User: The target is vegetative incompatibility protein HET-E-1 from Ceratocystis lukuohia, possibly just one domain of it: MPPQTWLSKEEETKRHQAEVENTLPGTLVAYSDGSKDASGNAGAGWAIIEDGATREVYHIALGKWMEVADADAVGALEATKRATACEGAREIRLCLDNRGVVDRLRNAATKNSTSEESVDETRRILKVWADKTPGRLARVL

The starting design is a 74-residue minibinder: MPSRRDWVRLPPPLTMLLVKIAAHLGMPSGGETAREVFRRLAEILTPEREAELREKFGREDFDALLAIMEEAVR

The predicted pose of the binder on its target:
């Protein structure tokens, strides 16, 4: 049986780092993540990376009644709002740790009740942004 | 918009860590350059908070982020 070719976690991390550090001009990378502390306080944060440097970092407190998956989706939405507002961007790469949010952003047929409004709005904003200018590309990773 | 000199070169895992820390601390709503976020973190981090963050997010990665932060706010 031929061996599968696998990247270790370290190798995947290094490859991702190189891809982010070597983006073409006009590429914005947006990271986002949600969090909930032991007291139940939820928050979201996101960052914009351009030309291999962290340009901006954002954060918002979301209160006690939000689950982490909801906070992840809010973070993705807010990162998208910020990235699409940047002048001159030709490509946006939205990078998220939450696999469920990524899958829902990539595939409109996937339905669940959690965070659907934020995911739907994120998808809409990316489509509008990409459609406004030929050559724009939005990617969710 | 802030000038590019207020941007900070962070390896992507440390940028993600910074995002996670800002979300974890529940910092007031805002958007700012990476340098400005570091300045605010430097103002609010206590030894107790640093110990908590080291435990939650890992000593090596957190200490690497702190070193970059200290240089950036110098």
């Amino acid at each position: 049986m031929p061996p599968q070719t696998w990247l270790s976690k370290e190798e995947e991390t290094k490859r991702h780092q190189a891809e982010v550090e070597n983006t073409l001009p006009g590429t914005l990378v947006a990271y986002s993540d949600g969090s909930k502390d032991a007291s139940g306080n939820a928050g979201a944060g996101w960052a914009i990376i351009e030309d291999g440097a962290t340009r901006e970092v954002y954060h918002i407190a979301l209160g006690k009644w939000m689950e982490v998956a909801d906070a992840d989706a809010v973070g993705a939405l807010e990162a998208t709002k910020r990235a699409t507002a940047c002048e001159g961007a030709r490509e946006i790469r939205l990078c998220l740790d939450n696999r469920g949010v990524v899958d829902r952003l990539r595939n409109a047929a996937t339905k669940n009740s959690t965070s659907e409004e934020s995911v739907d709005e994120t998808r809409r904003i990316l489509k509008v942004w990409a459609d406004k200018t030929p050559g724009r590309l939005a990617r969710v990773l | 918009m802030p000038s590019r000199r207020d941007w900070v070169r962070l390896p992507p895992p440390l940028t993600m860590l910074l995002v996670k820390i800002a979300a974890h601390l529940g910092m007031p709503s805002g958007g700012e350059t990476a340098r400005e976020v570091f300045r605010r973190l430097a103002e609010i981090l206590t030894p107790e908070r640093e110990a908590e963050l080291r435990e939650k997010f890992g000593r090596e990665d957190f200490d690497a982020l702190l070193a970059i932060m200290e240089e950036a706010v110098r």

Where does it sit?

Reply: Its first helix lies across the target's strands, near Y31, D33 and G45 to A47, while flanking loops follow target residues E50 to H59. All structures and outcomes here come from computational predictions of the interface, not from measurements.

User: The first round is R4K. Binder loop residue R4 forms salt bridges with target E50 and D51. Is the replacement harmful or helpful?

Reply: Neither; it is predicted to be roughly neutral. K4 keeps the bridge to D51 but not E50, and binder A22 loses contact with target H59. Retaining a positive charge seems sufficient. The starting design remains the current lead.

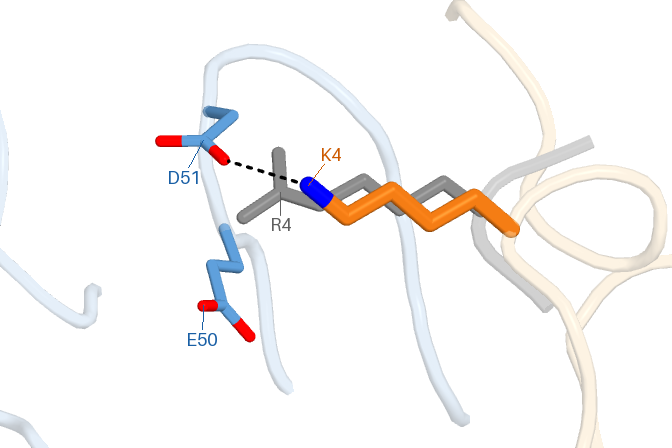
R4K beside target E50 and D51, with the old side chain gray, the new one orange and target residues blue. Each close-up shows one of several predicted models, with close polar atoms joined by dashes; some don't hold up in repeat predictions, and the text doesn't count them.

User: Binder G31, in a loop, only grazes target V57 and Y58. Characterise the outcome of G31I.

Reply: Severely impaired binding is predicted, with no reliable pose. The loop may need glycine's small size or backbone freedom, so G31 stays.

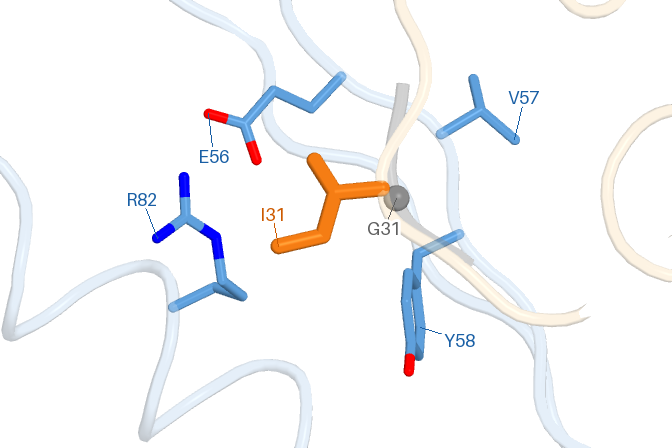
G31I with target E56, V57, Y58 and R82.

User: Binder P11, just before the first helix, brushes target E21. Is P11T a help, a hindrance or neither?

Reply: A predicted hindrance, and it is dropped. The binder's placement becomes uncertain. So faint a contact hardly explains this, but proline's rigidity may organise the entry into the helix.

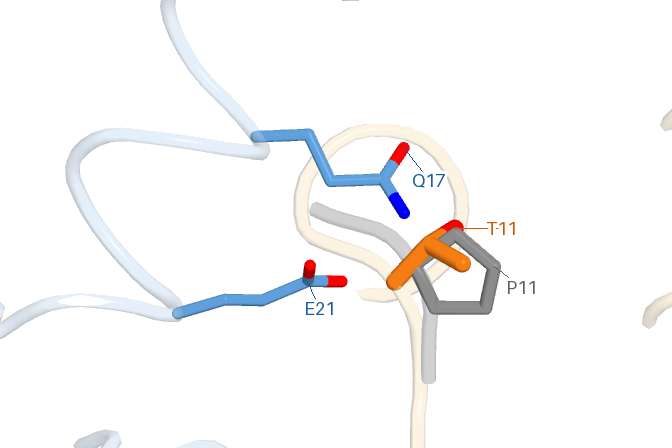
P11T near target Q17 and E21.

User: Binder V19, in the first helix, nestles against target S32, G45, W46 and A47. V19W: good idea or bad idea?

Reply: Bad idea; modelled binding drops sharply. No dependable pose emerges, probably because tryptophan is too large for a spot so close to the target's strands.

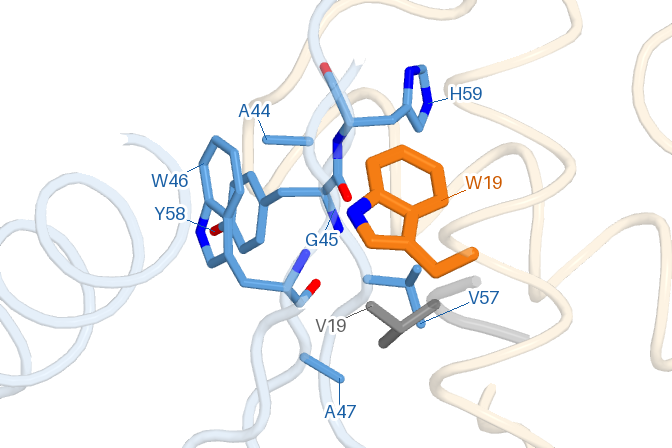
V19W laid onto the earlier design's pose, with target A44 to A47 and V57 to H59.

User: If the current lead takes V19L at that same spot, which way does binding move?

Reply: Downward, in the prediction, though less than with tryptophan. The pose is again uncertain. Leucine is hydrophobic too and only one carbon larger than valine, which suggests a tight limit on size and shape. V19 stays.

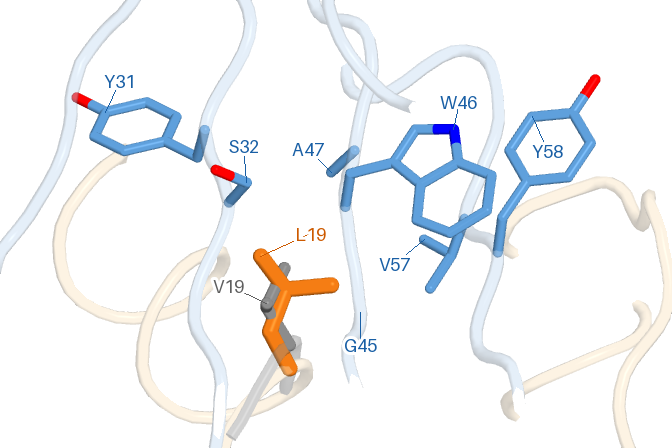
V19L among target Y31, S32, G45 to A47, V57 and Y58.

User: Binder loop residue W7 rests against target E50, A53 and R55. Is W7R worth keeping?

Reply: No, predicted binding declines, and the binder cannot be placed reliably. Arginine gives up the broad aromatic surface and may also be repelled by target R55.

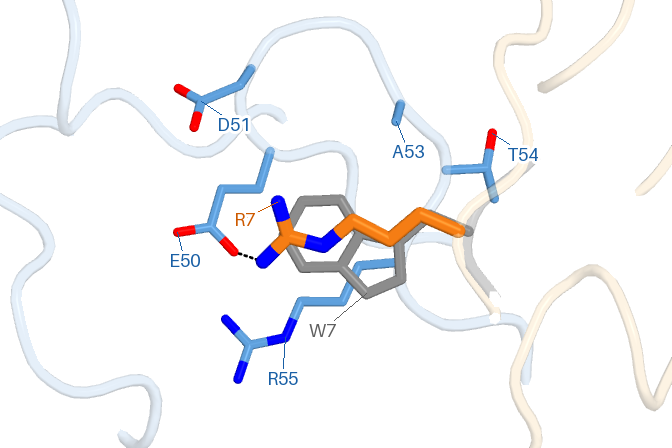
W7R with target E50, D51 and A53 to R55.

User: Binder T33, in the loop before the second helix, lightly touches target R55 and E56. Is T33I harmful or helpful?

Reply: Very harmful, by the prediction, leaving no trustworthy pose. Its binder neighbours E32 and A34 make backbone hydrogen bonds to target V57 and R55, and a bulkier, nonpolar residue between them may disturb that pairing. The current lead is unchanged.

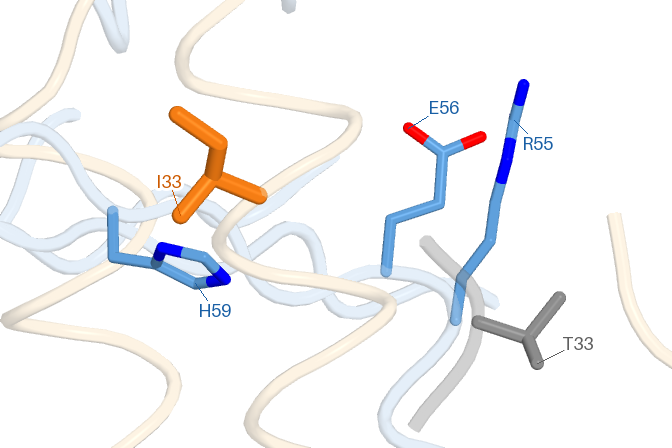
T33I laid onto the earlier design's pose, near target R55, E56 and H59.

User: Binder loop residue R9 hydrogen-bonds to the backbone of target D51 and leans on A53. How would you characterise R9S?

Reply: Impaired binding is expected, and the complex has no clear arrangement. Serine is probably too short to make those contacts, so R9 stays.

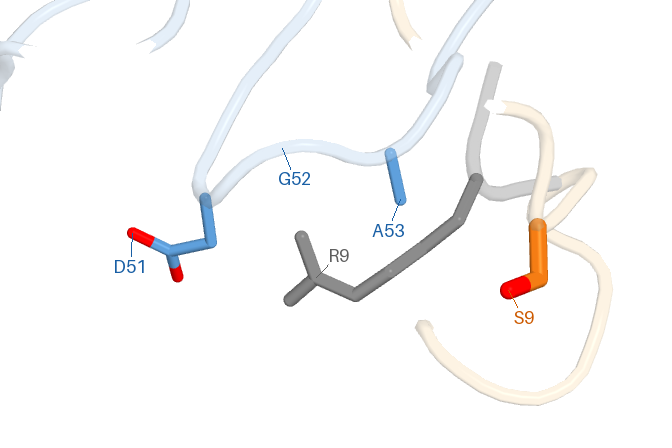
R9S beside target D51, G52 and A53.

User: Back to binder R4 and its salt bridges with target E50 and D51. What is your verdict on R4D?

Reply: A hindrance to predicted binding, with no settled pose. Aspartate likely repels the two acidic residues. Since lysine is tolerated, charge appears to be what matters here. R4 is retained.

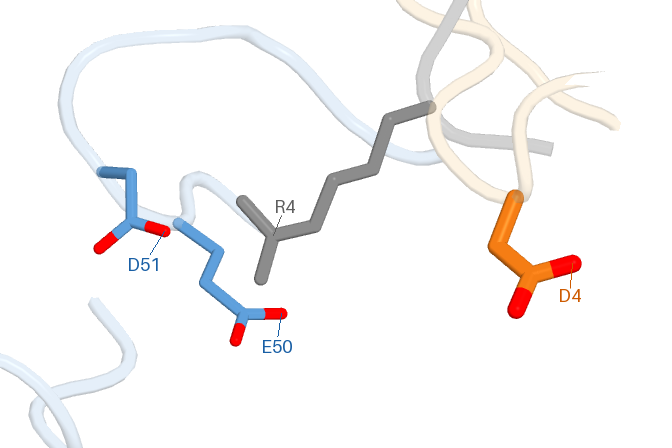
R4D laid onto the earlier design's pose, with target E50 and D51.

User: Binder A22, in the first helix, touches target H59. Is A22Q a good idea or a bad one?

Reply: Neither, really. Computed binding holds steady, and the replacement is not adopted. Q22 still meets H59, but binder M27 stops packing there, P28 loses its backbone hydrogen bond to it, and binder V37 parts from target V57. Those contacts may be individually dispensable, or offset by the longer side chain.

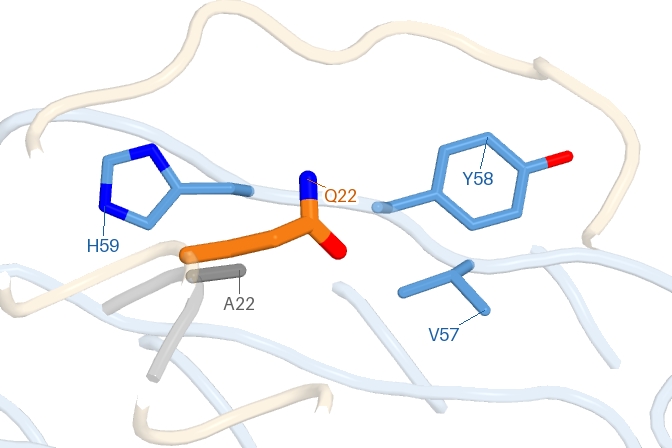
A22Q near target V57, Y58 and H59.

User: Suppose binder G31, with its faint contact with target V57 and Y58, takes G31L instead. Where does binding go?

Reply: Downward, most likely, and the modelled pose is unreliable. Both large side chains hurt, consistent with a need for glycine's compactness or flexibility. Isoleucine may cost more because it branches next to the backbone. G31 stays.

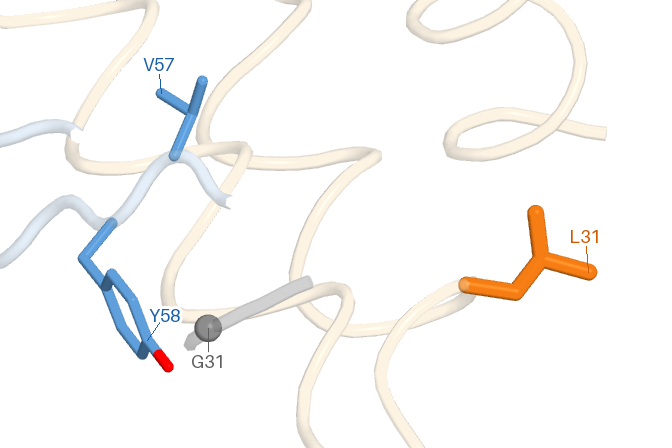
G31L laid onto the earlier design's pose, beside target V57 and Y58.

User: Binder L25, late in the first helix, has no consistent contact with the target. Would L25T be worth keeping?

Reply: Yes, predicted binding improves, and this becomes the current lead. T25 makes no consistent contact either. Binder T15 gains packing against target Y31, while binder L10 leaves target T54 and binder P28 loses its hydrogen bond to target H59. These shifts do not clearly explain the gain, which may be indirect.

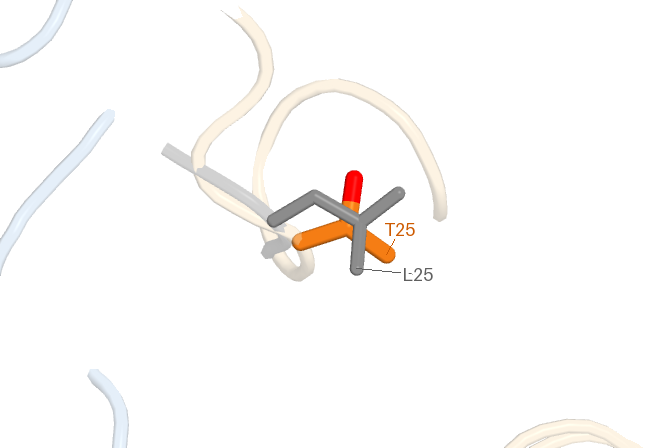
L25T, with no target residue close enough to draw.

User: Binder T33 still only skims target R55 and E56. Is T33S harmful or helpful to the current lead?

Reply: Helpful, according to the prediction, so it is carried forward with L25T. S33 touches the same residues just as lightly. Binder M1 now lies against target R55, and binder L10 regains target T54. Taken with T33I, this suggests that a small polar side chain suits the backbone pairing on either side.

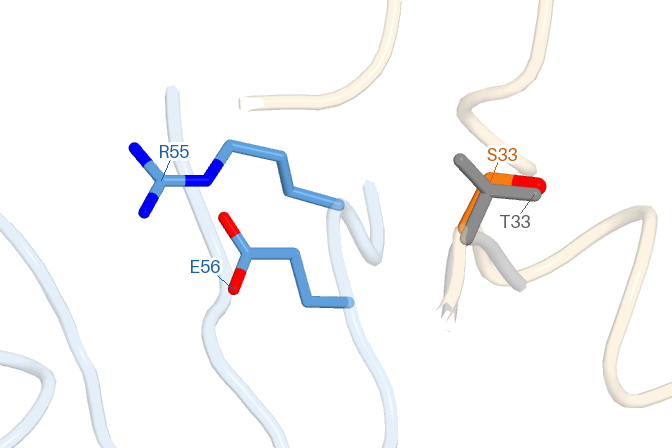
T33S beside target R55 and E56.

User: Binder E48, in the third helix, makes no lasting contact with the target. Characterise the outcome of E48A.

Reply: Essentially unchanged binding is predicted. A48 does not engage the target either, which probably explains the indifference. The current lead keeps E48.

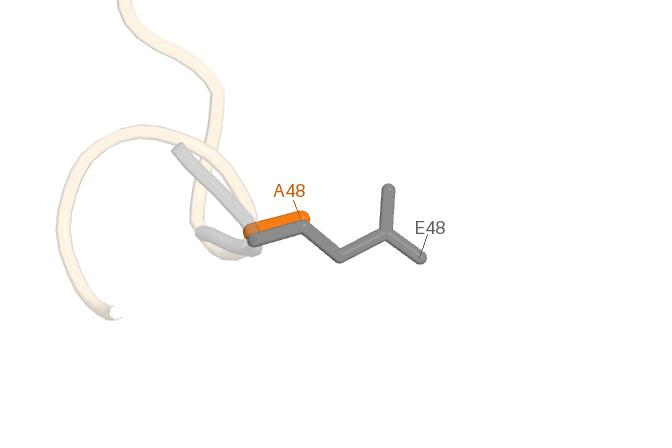
E48A, with no target residue near enough to be shown.

User: Binder P13, early in the first helix, sits against target Q17. Is P13I a help, a hindrance or neither?

Reply: A hindrance in the model, so P13 stays. I13 still meets Q17, but binder L10 loses target T54. Proline may shape the start of the helix and so position the preceding loop.

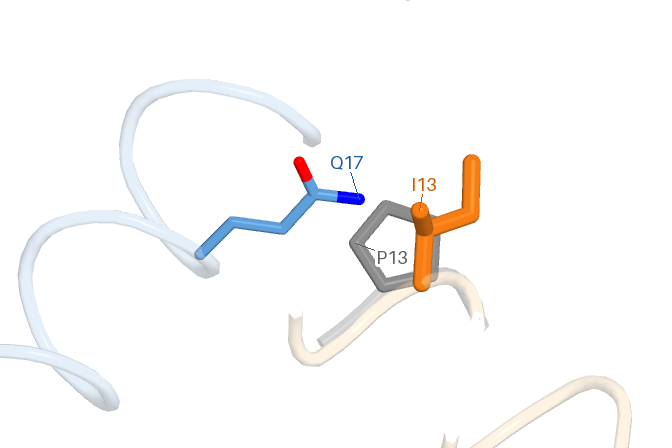
P13I beside target Q17.

User: In the current lead, binder loop residue P28 has no stable target contact. P28A: good idea or bad idea?

Reply: Good idea; predicted affinity rises, and it joins the current lead. A28 packs against target V57 and Y58 and forms a backbone-to-backbone hydrogen bond with H59. Binder P12 loses target Y31, and binder M27 loses its backbone bond to H59. Removing the proline ring frees the backbone and restores its amide hydrogen, which may let the loop settle against the strand.

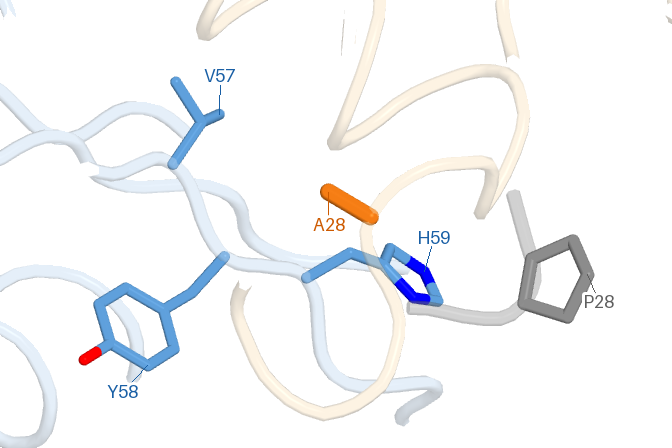
P28A with the old binder laid onto the new pose, beside target V57, Y58 and H59.

User: Binder A28 now contacts target V57, Y58 and H59. If the current lead acquires A28V this round, which direction does binding move?

Reply: Probably nowhere; the prediction stays flat, and A28 is kept. V28 retains the packing on V57 and Y58 but lacks the bond to H59. Binder R4 regains a salt bridge with target E50, and binder L18 loses target V57. The advantage over proline may therefore owe more to packing or backbone freedom than to that hydrogen bond.

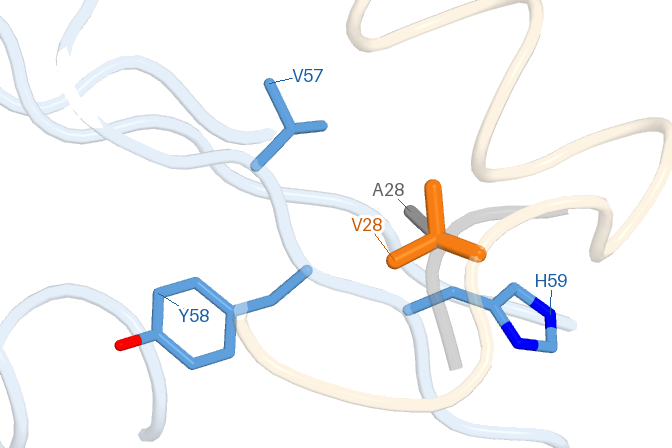
A28V with target V57, Y58 and H59.

User: Which design is best overall?

Reply: The one carrying L25T, T33S and P28A. It is predicted to bind far better than the start, and its interface is modelled with confidence: MPSRRDWVRLPPPLTMLLVKIAAHTGMASGGESAREVFRRLAEILTPEREAELREKFGREDFDALLAIMEEAVR

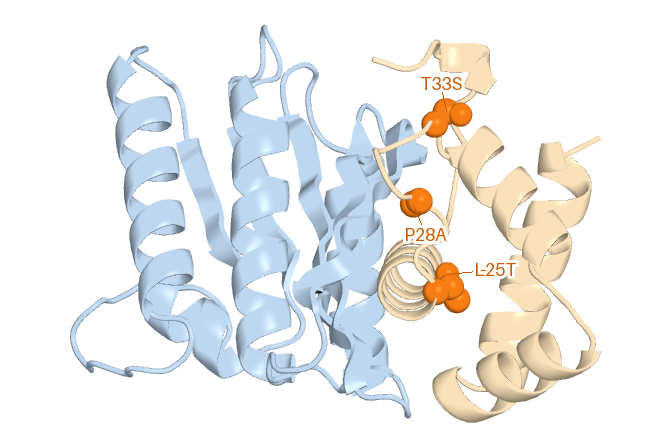
The whole final complex, with the target pale blue, the binder pale orange and side chains that differ from the start as orange spheres.

User: What does this target want from a binder?

Reply: The predictions favor a helix fitted closely to the target's strands, with compact, hydrophobic V19 against target S32, D33 and G45 to A47. Nearby, binder T15 hydrogen-bonds to target T54, binder M16 rests on target Y31, and binder K20 pairs with target D33 and D97, though no round tests those positions.

They also favor backbone pairing along the target's T54 to H59 stretch, through binder V8, A28, E32 and A34. The supporting binder side chains do best when small: alanine or valine at 28, glycine at 31 and serine at 33. Near target E50 to R55, the binder is best served by a positive charge at 4, tryptophan at 7 and the reach of arginine at 9. Threonine is preferred to leucine at binder position 25, for no clear reason.

The predictions argue against extra bulk at binder positions 19, 31 and 33, an acidic residue at 4, and giving up the prolines at 11 and 13, even though position 28 does better without one.